Biochemist: The target is a bacterial putative restriction endonuclease domain-containing protein.

Target sequence: MSPLLESPAQTPIRFKLQPVLRLNDDQLFDLCQLNRDLRIERSAEGELLIMSPTGSEAGARNSSLTGQLWFWNRTLGLGRTFDSSAGFVLPDGAMRSPDAAWIRRERWDALSAEQRQKFAPLPPDFVAELRSPSDLIADLKAKMQAYIDNGVTLGWLIDPQTRQVWIYRPNLPPELLQSPLSLSDPLLPGFVLDLGDIFTE

Starting nanobody, numbered sequentially along its chain: QVQLQESGGGLVQPGGSLRLSCAASGSTFIFFIMGWYRQVPGKERELVATIIGEDLAGFADSARGRFTISRGNAKNTVYLQMNNLKPEDTAVYYCWSLSVGEGVTETWGQGTQVTVSS

Predicted structure:
């Protein structure tokens, strides 16, 4: 006789609403605004993906990631940076909130004022995902591939638990880096992400 | 721990009405989504009606126009009003909720039988 076990909160709760209820982007945005203590996304199939809040240590790592990206971008002004509170509607219909994102200046400037106020209706040029203890690596890898399939040009999946980084680029298999000290890519000229504080125990 | 208790099921003739209710109890929680699924033996549960927040409601095509969903005054209760019932509405009806408290919790009720038969 086995005890009843509750699964750890390591995966999003997936709630299939369609066809019973179809949320448009404005309704989804309002739902997210009313539930700021939740991380809510929408899959390409229209499912709500509801994730547990980020822990304090993961929050500190996120701050280092987004802070470094923001500081770099401020210097040359080549684009616009975003943290996990921004949402992007992708061509396949998903709405995602990567831990960090960057969009080229010309692409961001082409949006109307209305488009900038809610979910931005485009894939970022760059995304990064920082694995938290509650995340399953396989789910994050699928999410990273979906970003690339939707037009993201560069993705970094950063796993502090294993000190691994997976680099995603169009038309290439993901590249694994083991215990790198830093990350860079020509898409982000002059940016060198220092992984020291992110990989701190 | 959140618990859901359904009531209001039973036997009814075609064309009749039933009102199902689902009362939530337990420790600290805020109901984010509540809804009703139904299950016919040998088939998967299907979402029949859901309500998000106070008034954002949706219904399966088989229920649209005949069923309504509402929250009670205490907001820990949800009602499914089922009118013009048909034999194909016969199923076990389950209350379901997604609640927010110290974390995100999915909870199912024990089910209540609805039988529509002459």
């Amino acid at each position: 006789m086995s005890p009843l076990l509750e699964s750890p909160a390591q995966t999003p709760i997936r709630f299939k609403l369609q066809p019973v209820l179809r949320l448009n982007d404005d309704q989804l945005f309002d739902l997210c605004q009313l539930n700021r203590d939740l991380r809510i996304e929408r899959s390409a199939e229209g499912e709500l993906l509801i994730m547990s809040p980020t822990g304090s240590e993961a929050g500190a790592r996120n701050s280092s990631l987004t802070g470094q990206l923001w500081f770099w971008n401020r210097t040359l002004g080549l684009g616009r940076t975003f943290d996990s509170s921004a949402g992007f509607v992708l061509p396949d219909g998903a709405m995602r909130s990567p831990d960090a994102a960057w969009i080229r200046r010309e692409r961001w400037d082409a949006l109307s004022a209305e488009q900038r106020q809610k979910f931005a209706p485009l894939p970022p040029d760059f995304v990064a995902e920082l694995r938290s203890p509650s995340d399953l690596i396989a789910d994050l890898k699928a999410k990273m591939q979906a970003y690339i399939d939707n037009g993201v040009t560069l993705g970094w999946l950063i796993d502090p638990q294993t000190r691994q980084v997976w680099i995603y680029r169009p038309n290439l298999p993901p590249e694994l880096l083991q215990s790198p000290l830093s990350l860079s890519d020509p898409l982000l000229p002059g940016f060198v992400l220092d992984l020291g504080d992110i990989f701190t125990e | 721990q959140v618990q859901l208790q359904e009531s209001g099921g039973g036997l009814v003739q075609p064309g009749g009405s039933l009102r199902l209710s689902c009362a939530a109890s337990g420790s600290t929680f805020i109901f984010f989504i509540m809804g009703w699924y139904r299950q016919v033996p040998g088939k998967e549960r299907e979402l029949v009606a859901t309500i998000i927040g106070e008034d954002l409601a949706g219904f399966a095509d088989s229920a649209r126009g005949r069923f309504t969903i509402s929250r009670g005054n205490a907001k820990n209760t949800v009602y499914l009003q089922m009118n013009n019932l048909k034999p194909e509405d016969t199923a076990v009806y389950y209350c379901w909720s997604l609640s927010v408290g110290e974390g995100v919790t999915e909870t199912w009720g024990q089910g209540t039988q609805v039988t529509v038969s002459s």

Structural biologist: All structures and binding changes here are computational predictions, not experimental observations.

Biochemist: What does I33L/G58N/E106I do?

Structural biologist: It is predicted to bind much more weakly. In the starting nanobody, Ile33 rests on target Phe15, Gly58 skims target Val20 and Leu21, and Glu106 grazes target Ile13. The variant has no reliable pose, so contacts cannot identify the damaging swap. The starting design remains the current lead.

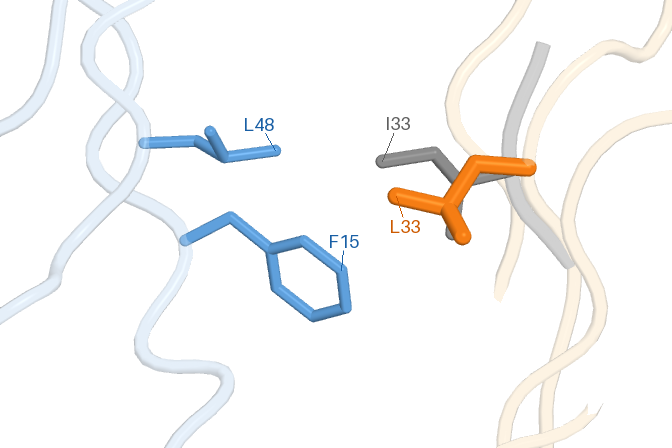
I33L is overlaid on the earlier pose near target Phe15 and Leu48, with the old side chain gray, the new one orange and target residues blue. Each close-up shows one of several predicted models, with close polar atoms joined by dashes; the text counts only contacts that most of the models share.

Biochemist: What about L56F?

Structural biologist: Predicted binding is about the same. Binder Leu56 in CDR2 touches target Leu21 and Leu23; phenylalanine keeps Leu23 and trades Leu21 for Gln27 and Leu31. The larger ring seems simply to relocate the packing, and leucine stays.

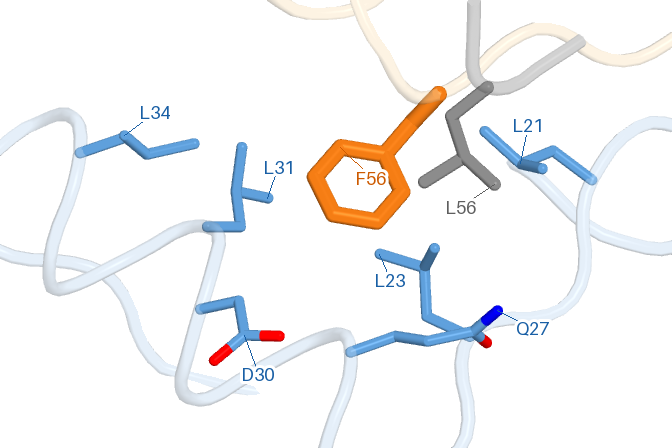
L56F is shown with target Leu21, Leu23, Gln27 and Leu31.

Biochemist: And F32I/I33F, in CDR1?

Structural biologist: This variant is predicted to bind more tightly and becomes the current lead. Binder position 32 gives up target Leu31, Ile40 and Ile50, keeping Asn35, while position 33 keeps Phe15 and takes over Leu31 and Ile50. Binder Ile52 also gains target Phe15, and binder Leu56 loses Leu23. A ring at 33 may bridge this hydrophobic patch better, though the swaps are judged together.

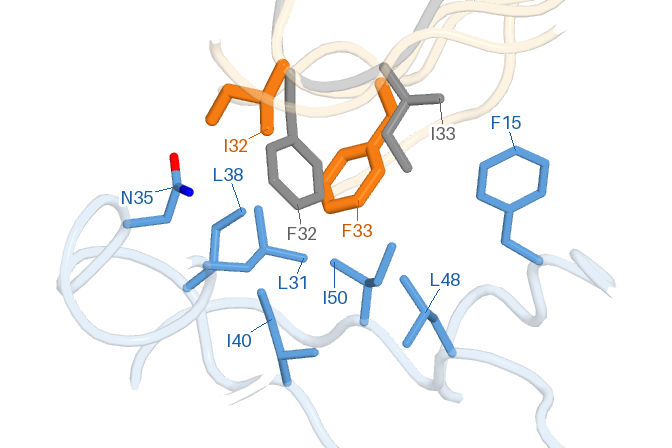
F32I/I33F is shown among target Phe15, Leu31, Asn35, Ile40 and Ile50.

Biochemist: How does G53N/F59I/G103Y fare?

Structural biologist: Tighter binding is predicted, so all three swaps carry forward. In CDR3, Gly103 only brushes target Ser52, whereas tyrosine reaches target Gln10. Binder Asn53 has no steady partner, and binder Ile59 preserves a backbone hydrogen bond to target Val20. Binder Phe33 exchanges target Ile50 for Leu17 and Leu48, while binder Thr50 replaces Ile52 against target Phe15. No single swap can take the credit.

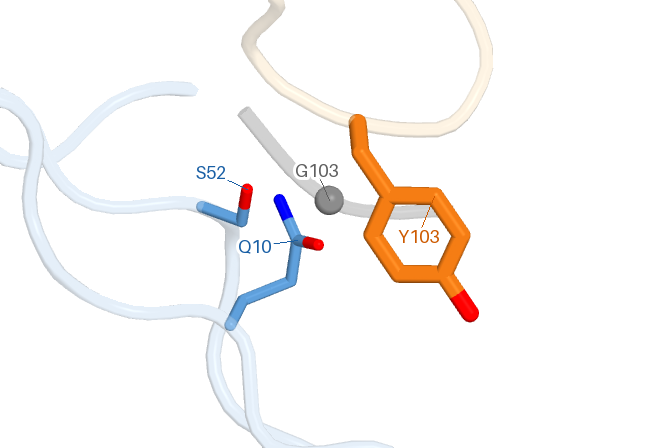
G103Y is shown with target Gln10 and Ser52.

Biochemist: What happens with E54T?

Structural biologist: It is predicted to bind more weakly, so Glu54 stays. That binder glutamate has no steady contact, while threonine meets target Asp30, Leu31 and Leu34, and binder Asn53 gains a hydrogen bond to target Asn35. However, binder Leu47 and Thr50 both leave target Phe15, a loss that may outweigh the additions.

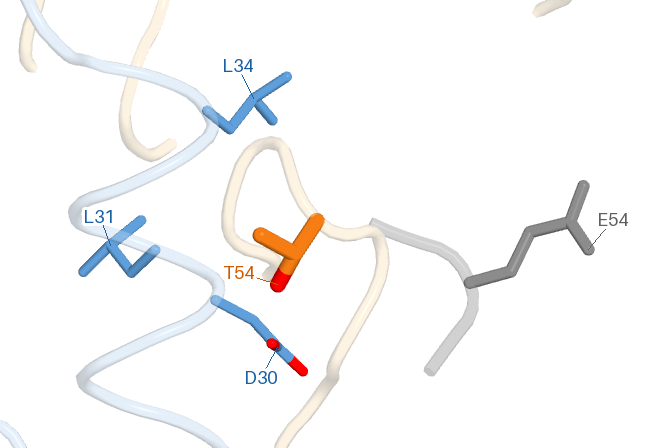
E54T is shown near target Asp30, Leu31 and Leu34, with the old binder overlaid on the new pose.

Biochemist: And G58D/W96F?

Structural biologist: Much weaker binding is predicted, and neither swap is kept. In the current lead, Trp96 lies against target Phe15 and Gly58 beside target Val20 and Leu21. A charge near those hydrocarbon side chains could be costly, as could a smaller ring at 96, but there is no dependable pose to check.

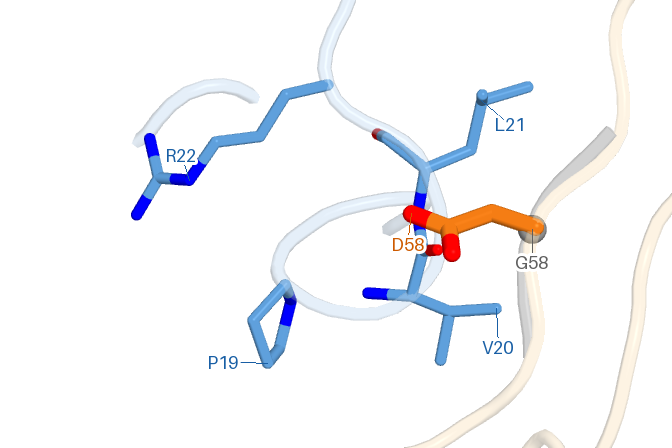
G58D is overlaid on the earlier pose beside target Pro19, Val20, Leu21 and Arg22.

Biochemist: What does G58L do alone?

Structural biologist: It is predicted to bind far more weakly, with no convincing pose, so glycine stays. Leucine would suit target Val20 and Leu21 chemically, which suggests the difficulty is space or backbone shape. Any side chain here might disturb the neighboring hydrogen bond from binder Ile59.

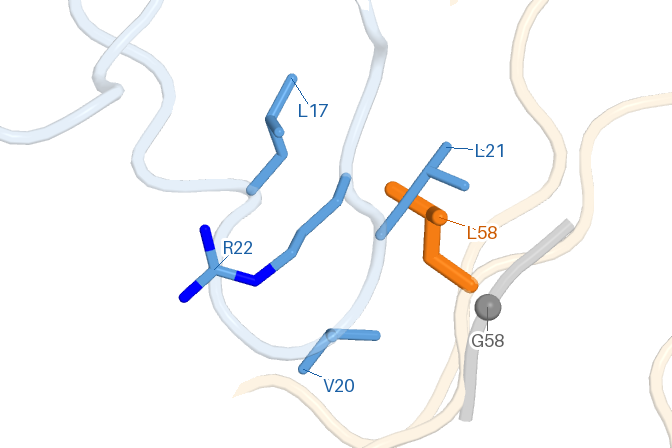
G58L is overlaid on the earlier pose near target Leu17, Val20 and Leu21.

Biochemist: How about F33W/L98K?

Structural biologist: Predicted binding is far weaker, leaving the current lead unchanged. Binder Phe33 nestles among target Phe15, Leu17, Leu31 and Leu48, and binder Leu98 covers target Ile13 and Ile50. Tryptophan may crowd its site and lysine may bury a charge, but the variant cannot be placed with confidence.

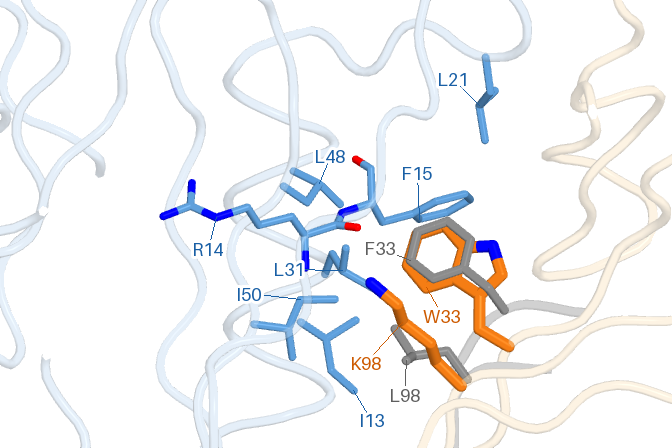
F33W/L98K is overlaid on the earlier pose among target Ile13, Phe15, Leu31, Leu48 and Ile50.

Biochemist: And F33I?

Structural biologist: Predicted binding is essentially unchanged, and Phe33 stays. Isoleucine retains only target Phe15, and the backbone bond to target Val20 is lost. New contacts may compensate: binder Thr50, Ile52 and Leu98 pick up target Leu17, Leu21 and Phe15, respectively. The ring at 33 therefore seems dispensable in this background.

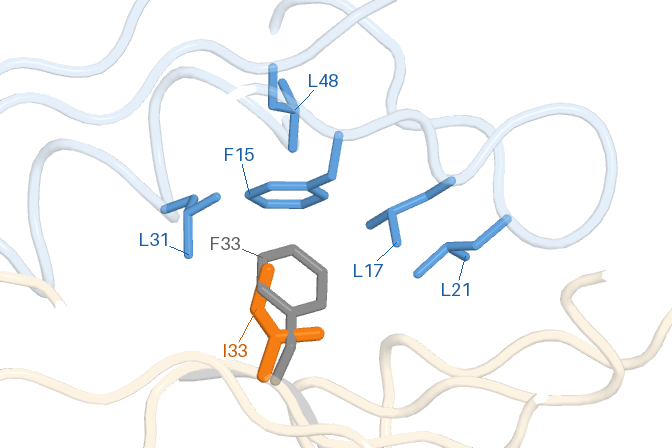
F33I is shown with target Phe15, Leu17, Leu31 and Leu48.

Biochemist: What comes of L98I?

Structural biologist: The variant is predicted to bind more tightly and becomes the current lead. This CDR3 residue keeps target Ile13 and Ile50 and adds Phe15, although binder Phe33 loses target Leu17. Isoleucine is the same size as leucine but branches closer to the backbone, a shape that may fit this surface better.

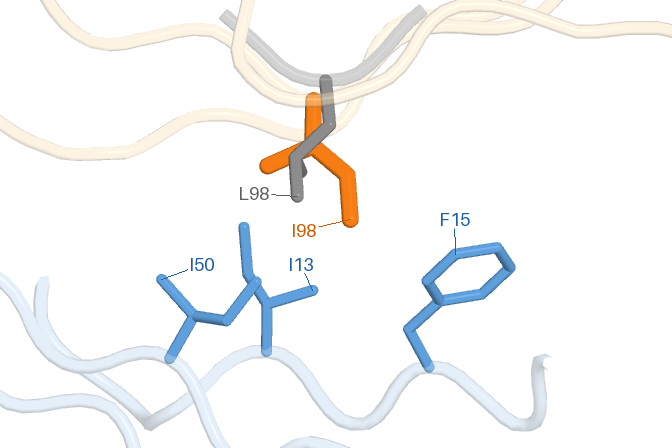
L98I is shown against target Ile13, Phe15 and Ile50.

Biochemist: What about L56F/I59N?

Structural biologist: It is predicted to bind much more weakly and is dropped. Binder position 56 keeps target Leu23 and Gln27 and adds Leu34, binder Asn59 retains the backbone bond, and binder Ile52 loses target Leu23. These small shifts hardly explain the result. Since L56F alone is neutral in the starting design, suspicion falls on the polar Asn59 or the combination.

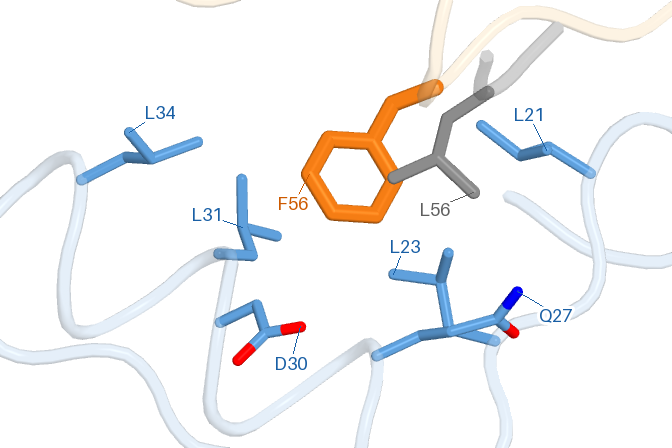
L56F is shown with target Leu23, Gln27 and Leu34.

Biochemist: And F33Y/L56F?

Structural biologist: Far weaker binding is predicted, so the current lead stands. Binder Phe33 touches target Phe15, Leu31 and Leu48, but tyrosine holds only Phe15. Binder Phe56 adds target Asp30 and Leu31, while binder Ile52 and Ile98 lose target Leu23 and Ile50, respectively. The tyrosine hydroxyl may be unwelcome in this oily patch, though its effect is not isolated.

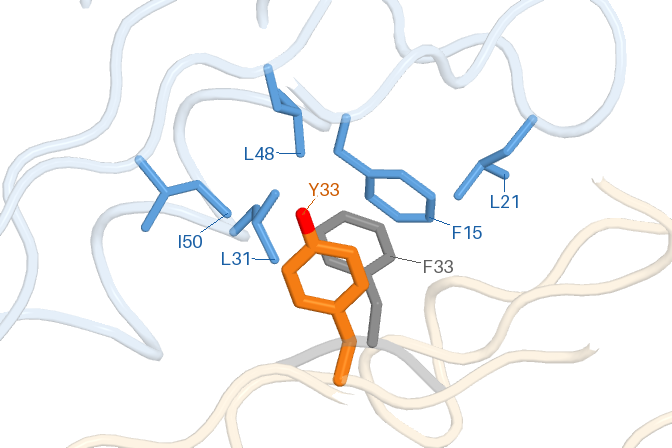
F33Y is shown among target Phe15, Leu31, Leu48 and Ile50.

Biochemist: How does G58L/E102S/Y103G compare?

Structural biologist: It is predicted to bind much more weakly and is set aside, with no trustworthy pose. In the current lead, Glu102 merely grazes target Pro53, and Tyr103 skims target Ala9 and Ser52. G58L, beside target Val20 and Leu21, is very damaging alone and could account for this.

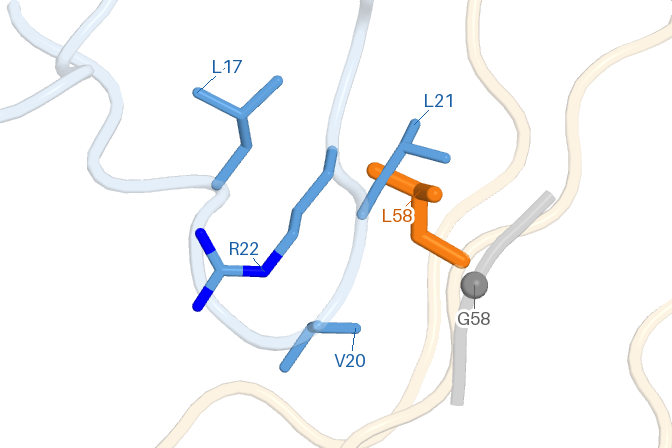
G58L is overlaid on the earlier pose beside target Val20, Leu21 and Arg22.

Biochemist: What does F33L/L56P/G58V give?

Structural biologist: Much weaker predicted binding, so nothing carries forward. Leucine removes the binder's ring from beside target Phe15, proline constrains the backbone near target Leu23 and Gln27, and valine adds bulk at 58. Without a credible pose the cause is uncertain, but the result matches every other variant replacing Gly58.

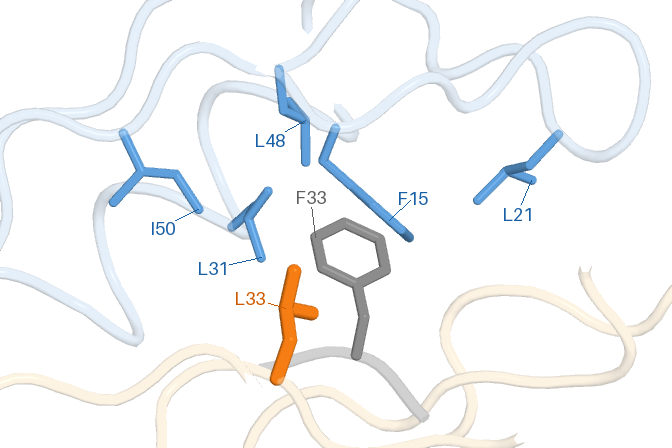
F33L is shown with target Phe15, Leu31 and Leu48.

Biochemist: And I32R/A57S?

Structural biologist: Predicted binding barely moves, and neither swap is kept. Binder Ile32 leans on target Leu38; arginine instead forms a hydrogen bond to Asn35 and a salt bridge with Asp37. Binder position 57 only brushes target Leu21 either way. Lost packing may cancel the polar gains, since binder Phe33 and Ile98 leave target Phe15 and binder Val104 leaves target Ile50.

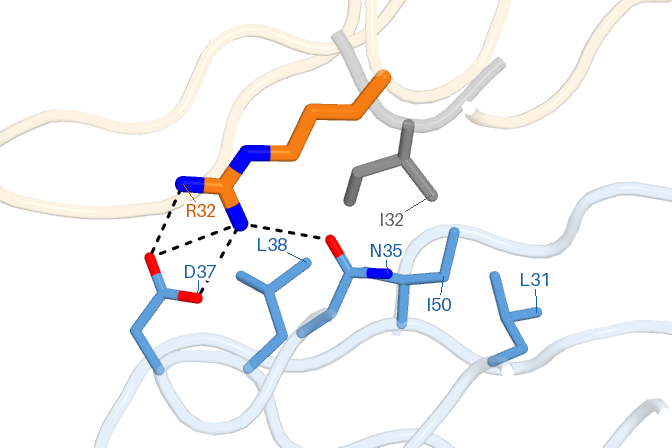
I32R is shown with target Asn35, Asp37 and Leu38.

Biochemist: What happens with F33H/L56T/T105N?

Structural biologist: This variant is predicted to bind far more weakly and is discarded. Histidine brings polarity toward target Phe15, Leu31 and Leu48, and threonine offers target Leu23 less hydrocarbon. Binder Thr105 scarcely touches target Ile13 to begin with. Poorer hydrophobic packing is plausible, but no reliable pose confirms it.

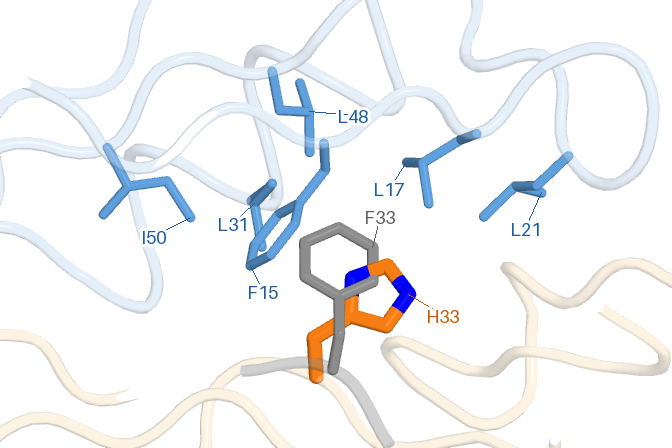
F33H is shown among target Phe15, Leu17, Leu31 and Leu48.

Biochemist: And I32V?

Structural biologist: It is predicted to bind about as tightly, so Ile32 stays. The smaller valine touches target Asn35 in place of Leu38, while binder Val104 and Glu106 gain target Met51 and Ile13, respectively. Position 32 appears fairly tolerant.

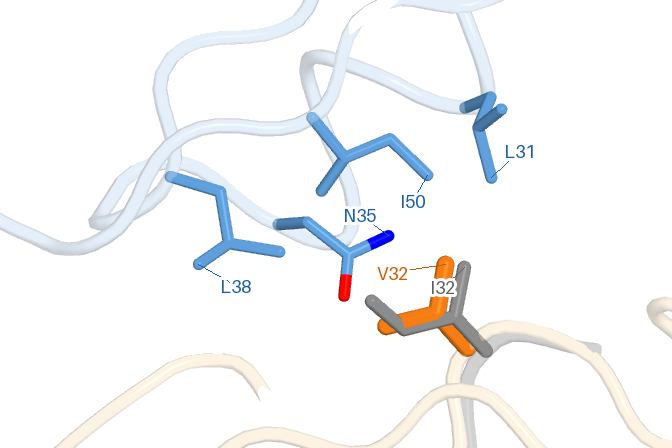
I32V is shown near target Asn35 and Leu38.

Biochemist: Which design is best overall?

Structural biologist: The one carrying F32I/I33F/G53N/F59I/L98I/G103Y. It is predicted to bind much more tightly than the starting nanobody, with a confidently modelled interface.

Its sequence is: QVQLQESGGGLVQPGGSLRLSCAASGSTFIFIFMGWYRQVPGKERELVATIINEDLAGIADSARGRFTISRGNAKNTVYLQMNNLKPEDTAVYYCWSISVGEYVTETWGQGTQVTVSS

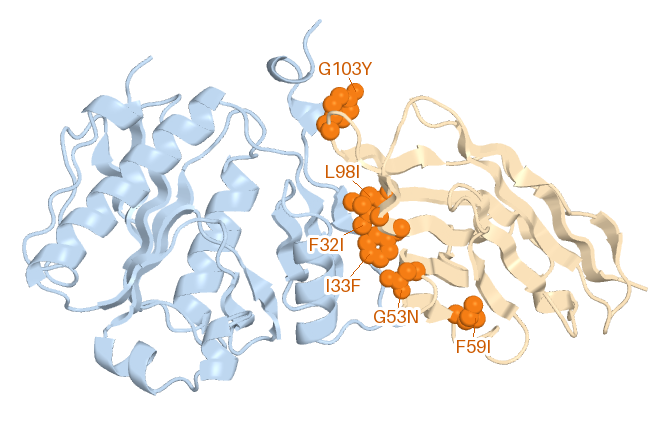
The final complex is shown with the target pale blue, the binder pale orange and side chains that differ from the start as orange spheres.

Biochemist: What does this target want from a binder?

Structural biologist: The predictions favor closely fitted hydrophobic packing around target Phe15, supplied by binder Phe33, Leu47, Thr50, Trp96 and Ile98. Phenylalanine or isoleucine serves at 33. Isoleucine is preferred to leucine at 98, where it joins binder Val104 over target Ile13 and Ile50. Binder Ile52 and Leu56 cover target Leu23, and backbone hydrogen bonds link binder Ile59 to target Val20 and binder Val104 to target Ser52. Binder position 32 allows more freedom.

They also favor keeping binder Gly58 and avoiding new peripheral contacts that cost packing on target Phe15. Polar or oversized rings at 33, lysine at 98 and asparagine at 59 look risky, although each appears only alongside other swaps.